# Changing a nanobody against UPF0235 protein EKK54_05490

Target, UPF0235 protein EKK54_05490 from Pseudomonadota: MVNDKFQLKSANELIVELYVQPGAKVSQVIGCHGERLKIKISSPPVDGKANQEVIDFFAKLFDIARRDVELISGEKSRNKRVLLRGDAQVFMDTLQKLIA

Starting nanobody, numbered sequentially along the chain: EVQLQASGGGFVQPGGSLRLSCAASGYTSYVLTVGWFRQAPGKEREFVSAISGVIRVKTYYADSVKGRFTISRDNSKNTVYLQMNSLRAEDTATYYCAPGGVNINISSPDDYAYWGQGTQVTVSS

Predicted starting complex, target first:
């Protein structure tokens, strides 16, 4: 059983593989889209705004600073990767429970 | 899309208590923010309380309910609760819960969506 959605890069760094659907009325974790965590975000599907809301979404979800959420790939794609800095195991366990 | 359903309303005497529930129906999804609003006949929908986050939740209260109402969240049941204590006649209203987005004015009903039917709370002698 391979969990490609979540990669523990270190005790303090989690990479999350995302499928991001912009333009929803509310932001939420939906579950999976293939090997990616599917989220909906409320911003319009305009470059920059969607990426900023992805960062804000995780920062607010985990109550961490925006600087601790980094978009590391997929700036112009629905298929994005984010790096979460903090207790990576806690982040991963939490996300797994939300989509279980 | 996500649909939140409020329940647990009823008739109660002044000083009494009720616990409202807000639960997702249908396909399970996790919304970042859930807000409670209330509306009395002839009045606009007003903010009551909100909860946001998953590990360390943030809670918000209208001044009129601080100290009397407590919002909480049970992620295992995907349910948000509003514990209402020391109820007063002016708390009589239909109570609604709704999901909100990321960068919202927490107290503005315009920043929430997918409004359900609500649950009636009546505080009367």
């Amino acid at each position: 059983m391979v969990n490609d959605k979540f990669q523990l890069k270190s005790a303090n760094e989690l990479i999350v593989e995302l499928y991001v659907q912009p333009g929803a009325k509310v932001s939420q974790v939906i579950g999976c889209h293939g090997e990616r965590l599917k989220i909906k975000i409320s911003s319009p599907p305009v470059d920059g705004k969607a990426n900023q809301e992805v960062i804000d979404f995780f920062a607010k979800l985990f109550d961490i600073a925006r600087r601790d959420v980094e978009l590391i790939s997929g700036e112009k794609s629905r298929n994005k990767r984010v790096l979460l800095r903090g207790d990576a195991q806690v982040f991963m366990d939490t996300l797994q429970k939300l989509i279980a | 899309e996500v649909q939140l359903q409020a329940s647990g309303g009823g008739f109660v005497q002044p000083g009494g208590s009720l616990r409202l529930s807000c639960a997702a129906s249908g396909y399970t999804s996790y919304v970042l923010t859930v807000g409670w609003f209330r509306q009395a006949p002839g009045k606009e929908r007003e903010f009551v309380s909100a909860i946001s986050g998953v590990i360390r939740v943030k809670t918000y209260y209208a001044d009129s309910v601080k100290g009397r109402f407590t919002i909480s969240r049970d992620n295992s049941k995907n349910t948000v609760y509003l514990q209402m204590n020391s109820l007063r006649a002016e708390d009589t209203a239909t109570y609604y819960c709704a999901p909100g987005g990321v960068n919202i004015n927490i107290s503005s009903p315009d920043d929430y969506a997918y409004w359900g039917q609500g649950t009636q709370v009546t505080v009367s002698s």

All structures and binding effects here were computed, not measured.

1. The first step changed Y to Q at position 27 in CDR1 and P to G at position 99 in CDR3. These residues had rested on the target's I30 and V26, respectively. Predicted binding was greatly reduced, and the starting design remained the template. No reliable pose emerged, perhaps because both changes removed nonpolar surface and glycine loosened the loop.

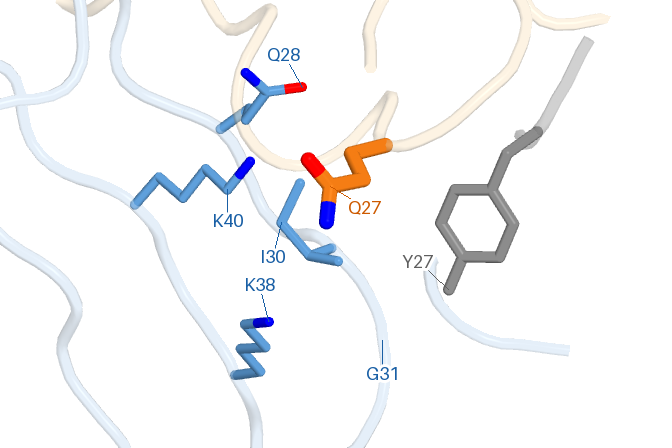
Y to Q at position 27, laid onto the earlier pose near target Q28, I30 and G31, with the old side chain gray, the new one orange and target residues blue. These views use one predicted model apiece and draw its polar contacts as dashes; some don't hold up in repeat predictions, and the text doesn't count them.

2. Next came V to E at position 31, which touched target Q28, and Y to F at position 114, which lay against target K25 and V26. The pair was expected to hurt and was dropped. F114 kept its contacts, but E31 met target L61 and L98, and binder Y30 lost its backbone hydrogen bond to target V29. A charge among leucines may have displaced CDR1.

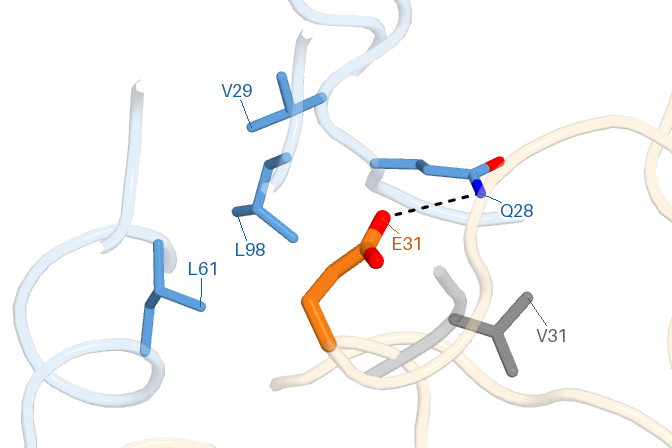
V to E at position 31 near target L61 and L98, with the old binder laid onto the new pose.

3. This step changed L to M at position 32, which packed against target F57, K60 and L61, and P to K at position 99, beside target V26. Predicted binding fell sharply, so the template stood. No dependable structure explained why, though both replacements of P99 had traded a rigid ring for something more flexible.

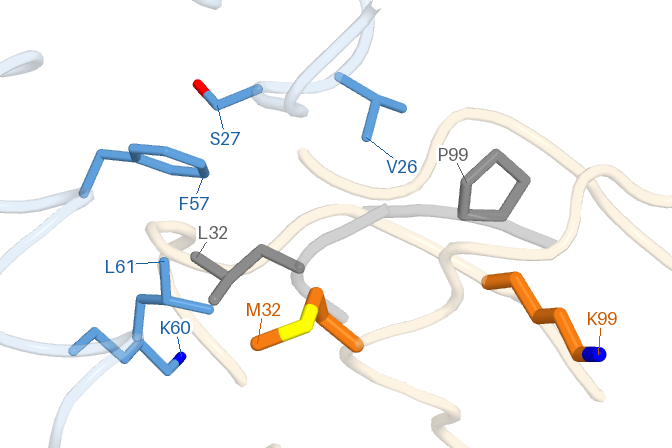
L to M at position 32 and P to K at position 99, with target V26, F57, K60 and L61.

4. Position 32, on that same patch, went from L to P, along with N to K at position 103, which hydrogen-bonded to target D56 and K60. Predicted binding improved, and this became the template. P32 kept target F57 and K60, while binder Y30 gained packing on target V29 and F57. K103 sat near the like-charged target R66, so a stiffer CDR1 was a plausible, though unisolated, cause.

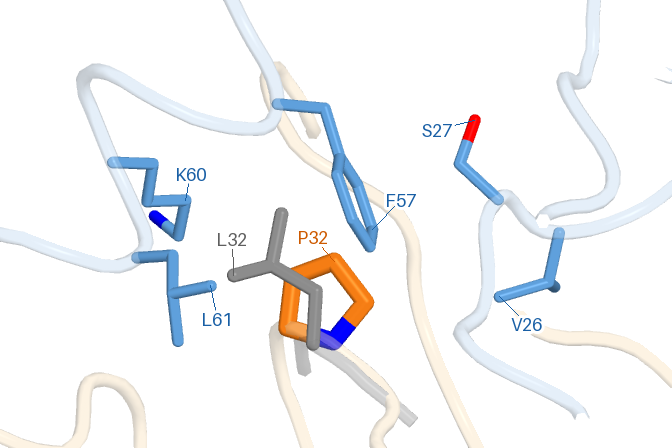
L to P at position 32, with target F57, K60 and L61.

5. The changes were V to E at position 31, now touching target V26, and V to E at position 102, which nestled against target D56, F57 and K60. They were expected to hurt badly and were discarded. The complex could not be placed with confidence. Glutamate probably suited neither site, and at 102 it would have faced an aspartate and an aromatic ring.

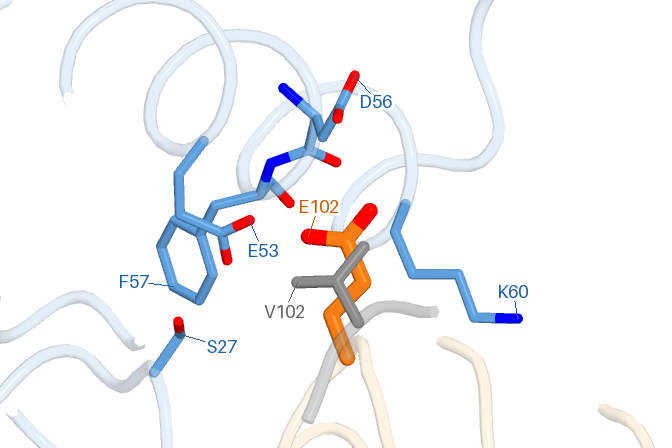
V to E at position 102, with target E53, D56, F57 and K60.

6. This step made Y to D at position 30 and S to T at position 52 in CDR2. The tyrosine had packed among target V29, F57, L61 and L98, while the serine grazed target K60. Predicted binding dropped steeply, leaving the template in place. No convincing pose formed, and the likely cost was burying a charge in a hydrophobic pocket.

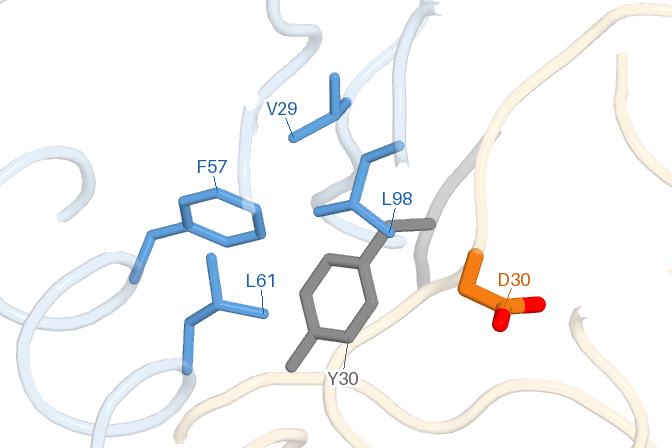
Y to D at position 30, with target V29, F57, L61 and L98.

7. Position 52, at the edge of target K60, went from S to D, together with K to R at position 58, which had no lasting contact. The pair was expected to help and entered the template. D52 formed a salt bridge with target K60, and R58 formed one with target D63. These matched charges probably outweighed R58's closeness to target K60.

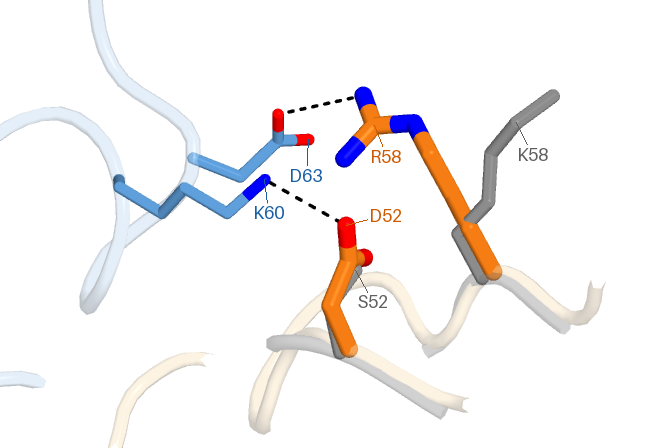
S to D at position 52 and K to R at position 58, with target K60 and D63.

8. Next were Y to F at position 30, in the hydrophobic pocket, and T to S at position 33, which brushed target K60. Predicted binding was much reduced, and neither was kept. S33 hydrogen-bonded to target K60, but F30 lost packing on target V29 and F57, and binder T28 and S29 lost hydrogen bonds. CDR1 seemed to have shifted, though which change moved it was unclear.

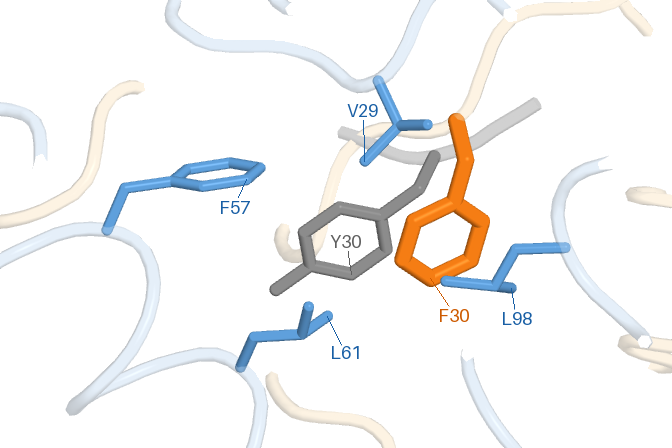
Y to F at position 30, with target V29, F57, L61 and L98.

9. This step changed S to E at position 29, which hydrogen-bonded to the backbone of target V29 and L98, and Y to S at position 30, in the pocket. A large loss in predicted binding left the template as it was. E29 paired with target K97, but S30 no longer reached target F57, L61 or L98. An exposed salt bridge apparently could not pay for an emptied pocket.

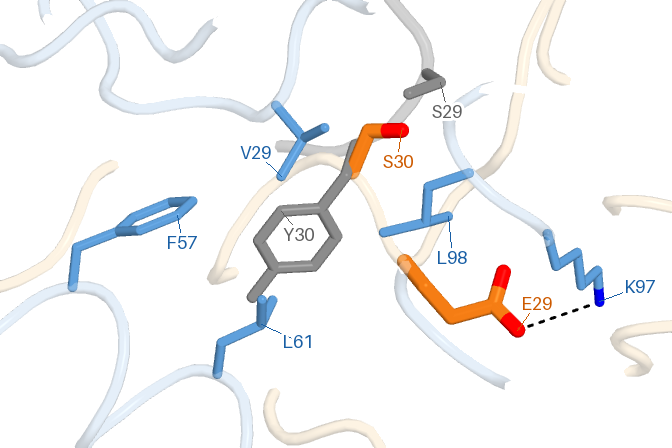
S to E at position 29 and Y to S at position 30, with target V29, L61, K97 and L98.

10. The changes were R to K at position 58, paired with target D63, and Y to V at position 114, which covered target K25 and V26. They were expected to hurt considerably and were set aside. K58 kept the salt bridge, whereas V114 lost target V26 and a hydrogen bond to the backbone of target K25. Valine was probably too short to replace the ring.

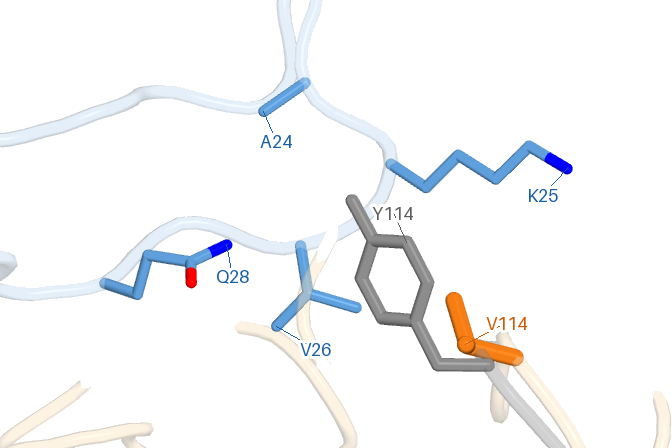
Y to V at position 114, with target K25 and V26.

11. Then came Y to I at position 27, which skimmed target V29, I30 and G31, and G to D at position 101, barely reaching target V26. Predicted binding was essentially unchanged, so the template stayed. I27 packed on target I30, and D101 hydrogen-bonded to target S27 and S42. Repulsion from target E53 may have cancelled those gains.

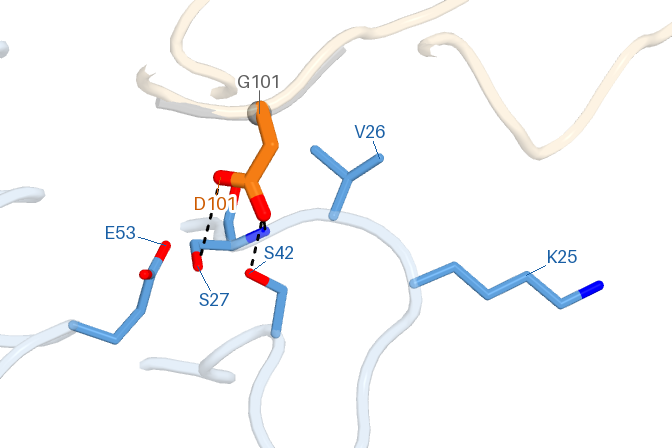
G to D at position 101, with target V26, S27, S42 and E53.

12. This step made P to L at position 32, against target F57, and V to I at position 54, against target L61. Predicted binding was far lower, and both were rejected. I54 kept its contact and L32 added target K60 and L61, but binder T28 and S29 lost hydrogen bonds to target Q28 and V29. As in step 4, proline may have mattered for loop shape.

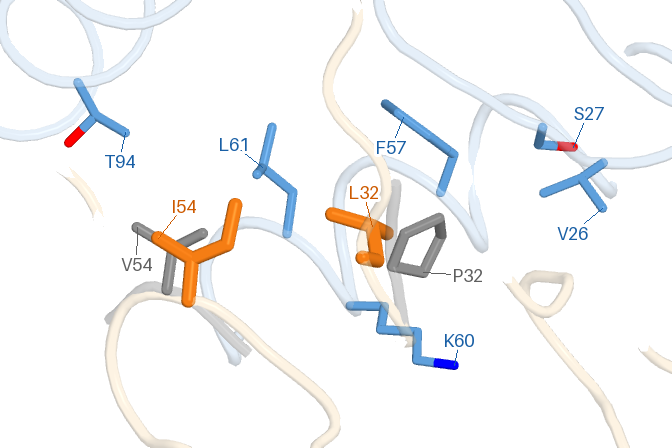
P to L at position 32 and V to I at position 54, with target F57, K60 and L61.

13. Next were T to L at position 28, hydrogen-bonded to target Q28, and Y to L at position 30, in the pocket. The pair was expected to hurt greatly and was not kept. Both leucines reached target L98, but L30 missed target F57, and binder S29 lost its hydrogen bonds to the target backbone. Hydrophobic bulk seemed a poor trade for that alignment.

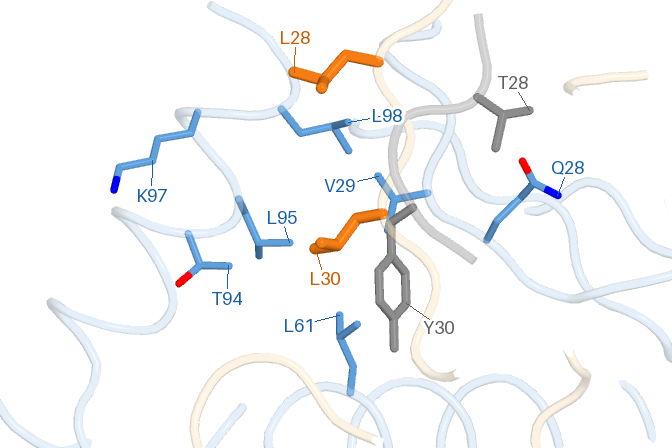
T to L at position 28 and Y to L at position 30, with target Q28, V29, L61 and L98.

14. The changes were D to R at position 52 and R to T at position 56, which formed salt bridges with target K60 and D63, respectively. Predicted binding was severely reduced, and the template held. No trustworthy pose remained, plausibly because both charge pairs were gone and R52 would have repelled the target's lysine.

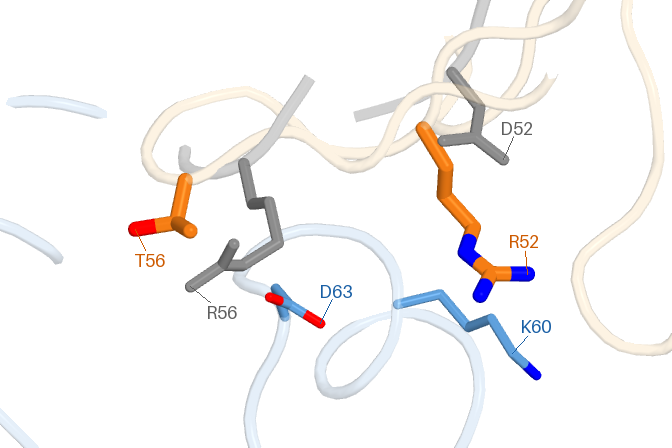
D to R at position 52 and R to T at position 56, with target K60 and D63.

15. This step changed S to N at position 29, bonded to the backbone of target V29 and L98, and R to S at position 56, paired with target D63. Predicted binding declined, so neither carried forward. N29 added a hydrogen bond to target G31, while S56 hydrogen-bonded to target D63. Losing the salt bridge probably cost more than these supplied.

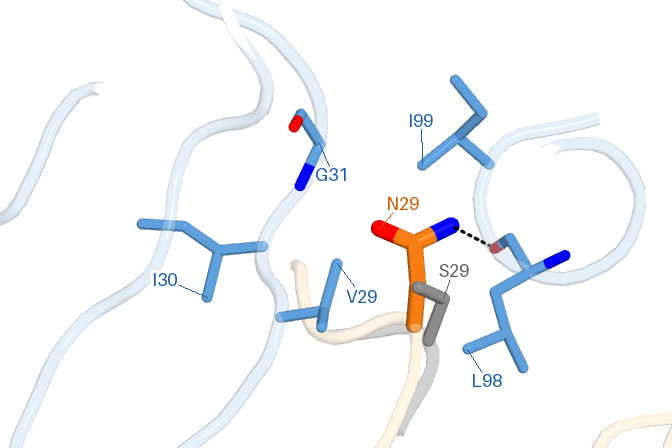
S to N at position 29, with target V29, G31 and L98.

16. Position 30, in the pocket, again went from Y to F, now with V to G at position 31, which grazed target V26, S27 and Q28. The combination was expected to help and became the template. F30 left target F57 but reached L95 and I99, and binder T28 gained a backbone hydrogen bond with target G31. Given step 8, the binder's new glycine may have let the loop seat the ring differently.

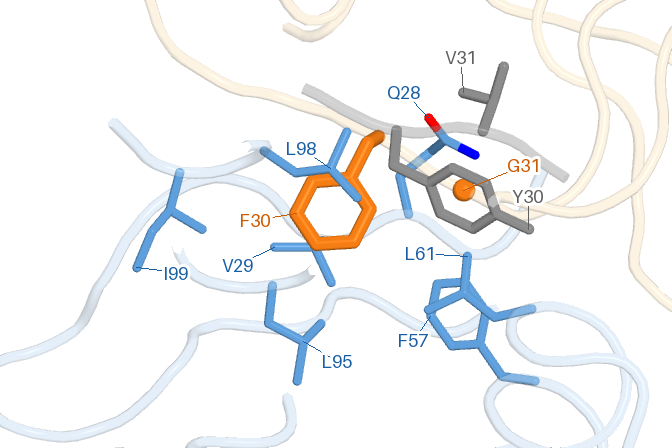
Y to F at position 30 and V to G at position 31, with target V29, L61, L95, L98 and I99.

17. Then came S to N at position 29, now resting on target I30, and A to T at position 113, against target K25 and V26. Predicted binding suffered heavily, and the template was retained. No confident placement was found. Either larger side chain might have crowded its site, but no contacts were available to tell.

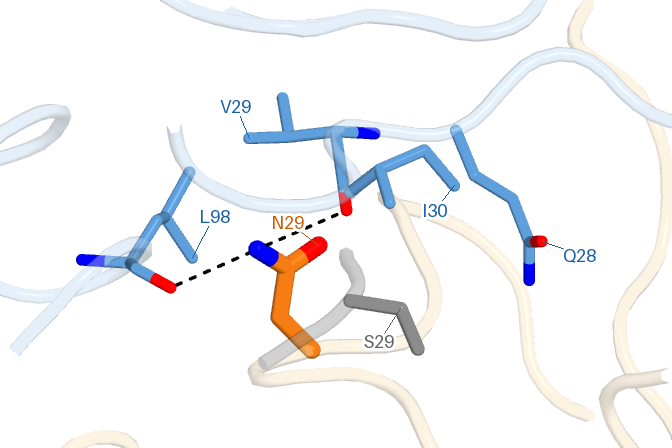
S to N at position 29, with target Q28, V29, I30 and L98.

18. This step made G to Y at position 53, barely touching target K60 and L61, and V to A at position 54, which packed among target L61, F62, T94 and L98. The changes were expected to hurt substantially and were dropped. Y53 reached target L98, but A54 kept only target L61, and binder T28 and F30 lost their backbone hydrogen bonds. The added ring may have dislodged CDR1 while alanine left a gap.

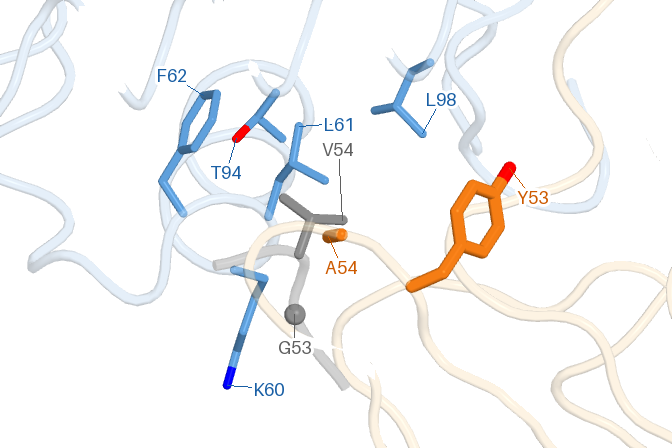
G to Y at position 53 and V to A at position 54, with target L61, F62, T94 and L98.

The best design came from step 16 and carried F30, G31, P32, D52, R58 and K103. Its modelled interface was confident, and its predicted binding was far better than at the start.

Final nanobody: EVQLQASGGGFVQPGGSLRLSCAASGYTSFGPTVGWFRQAPGKEREFVSAIDGVIRVRTYYADSVKGRFTISRDNSKNTVYLQMNSLRAEDTATYYCAPGGVKINISSPDDYAYWGQGTQVTVSS

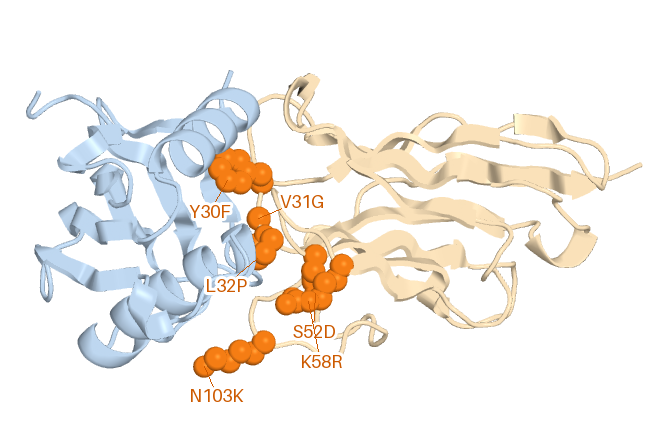
The final complex, with the target pale blue, the binder pale orange and side chains that differ from the start as orange spheres.

The predictions favored a hydrophobic core anchored by backbone hydrogen bonds from binder positions 28, 30 and 54. Position 30 wanted an aromatic ring among target V29, L61, L95, L98 and I99, with phenylalanine favored when followed by glycine and proline. Binder V54 and I55 covered target F62 and T94, V102 met target F57, and P99, A113 and Y114 lay around target V26.

At the rim, the predictions favored complementary charges: binder D52 for target K60, R56 and R58 for target D63, and K103 for target D56. They disfavored designs that shrank positions 30, 54 or 114, put acids at 30, 31 or 102, replaced P32 or P99, or gave up the salt bridges, although every such change was tested with a partner. Added contacts tended to count for little when CDR1 lost its backbone pairing with the target.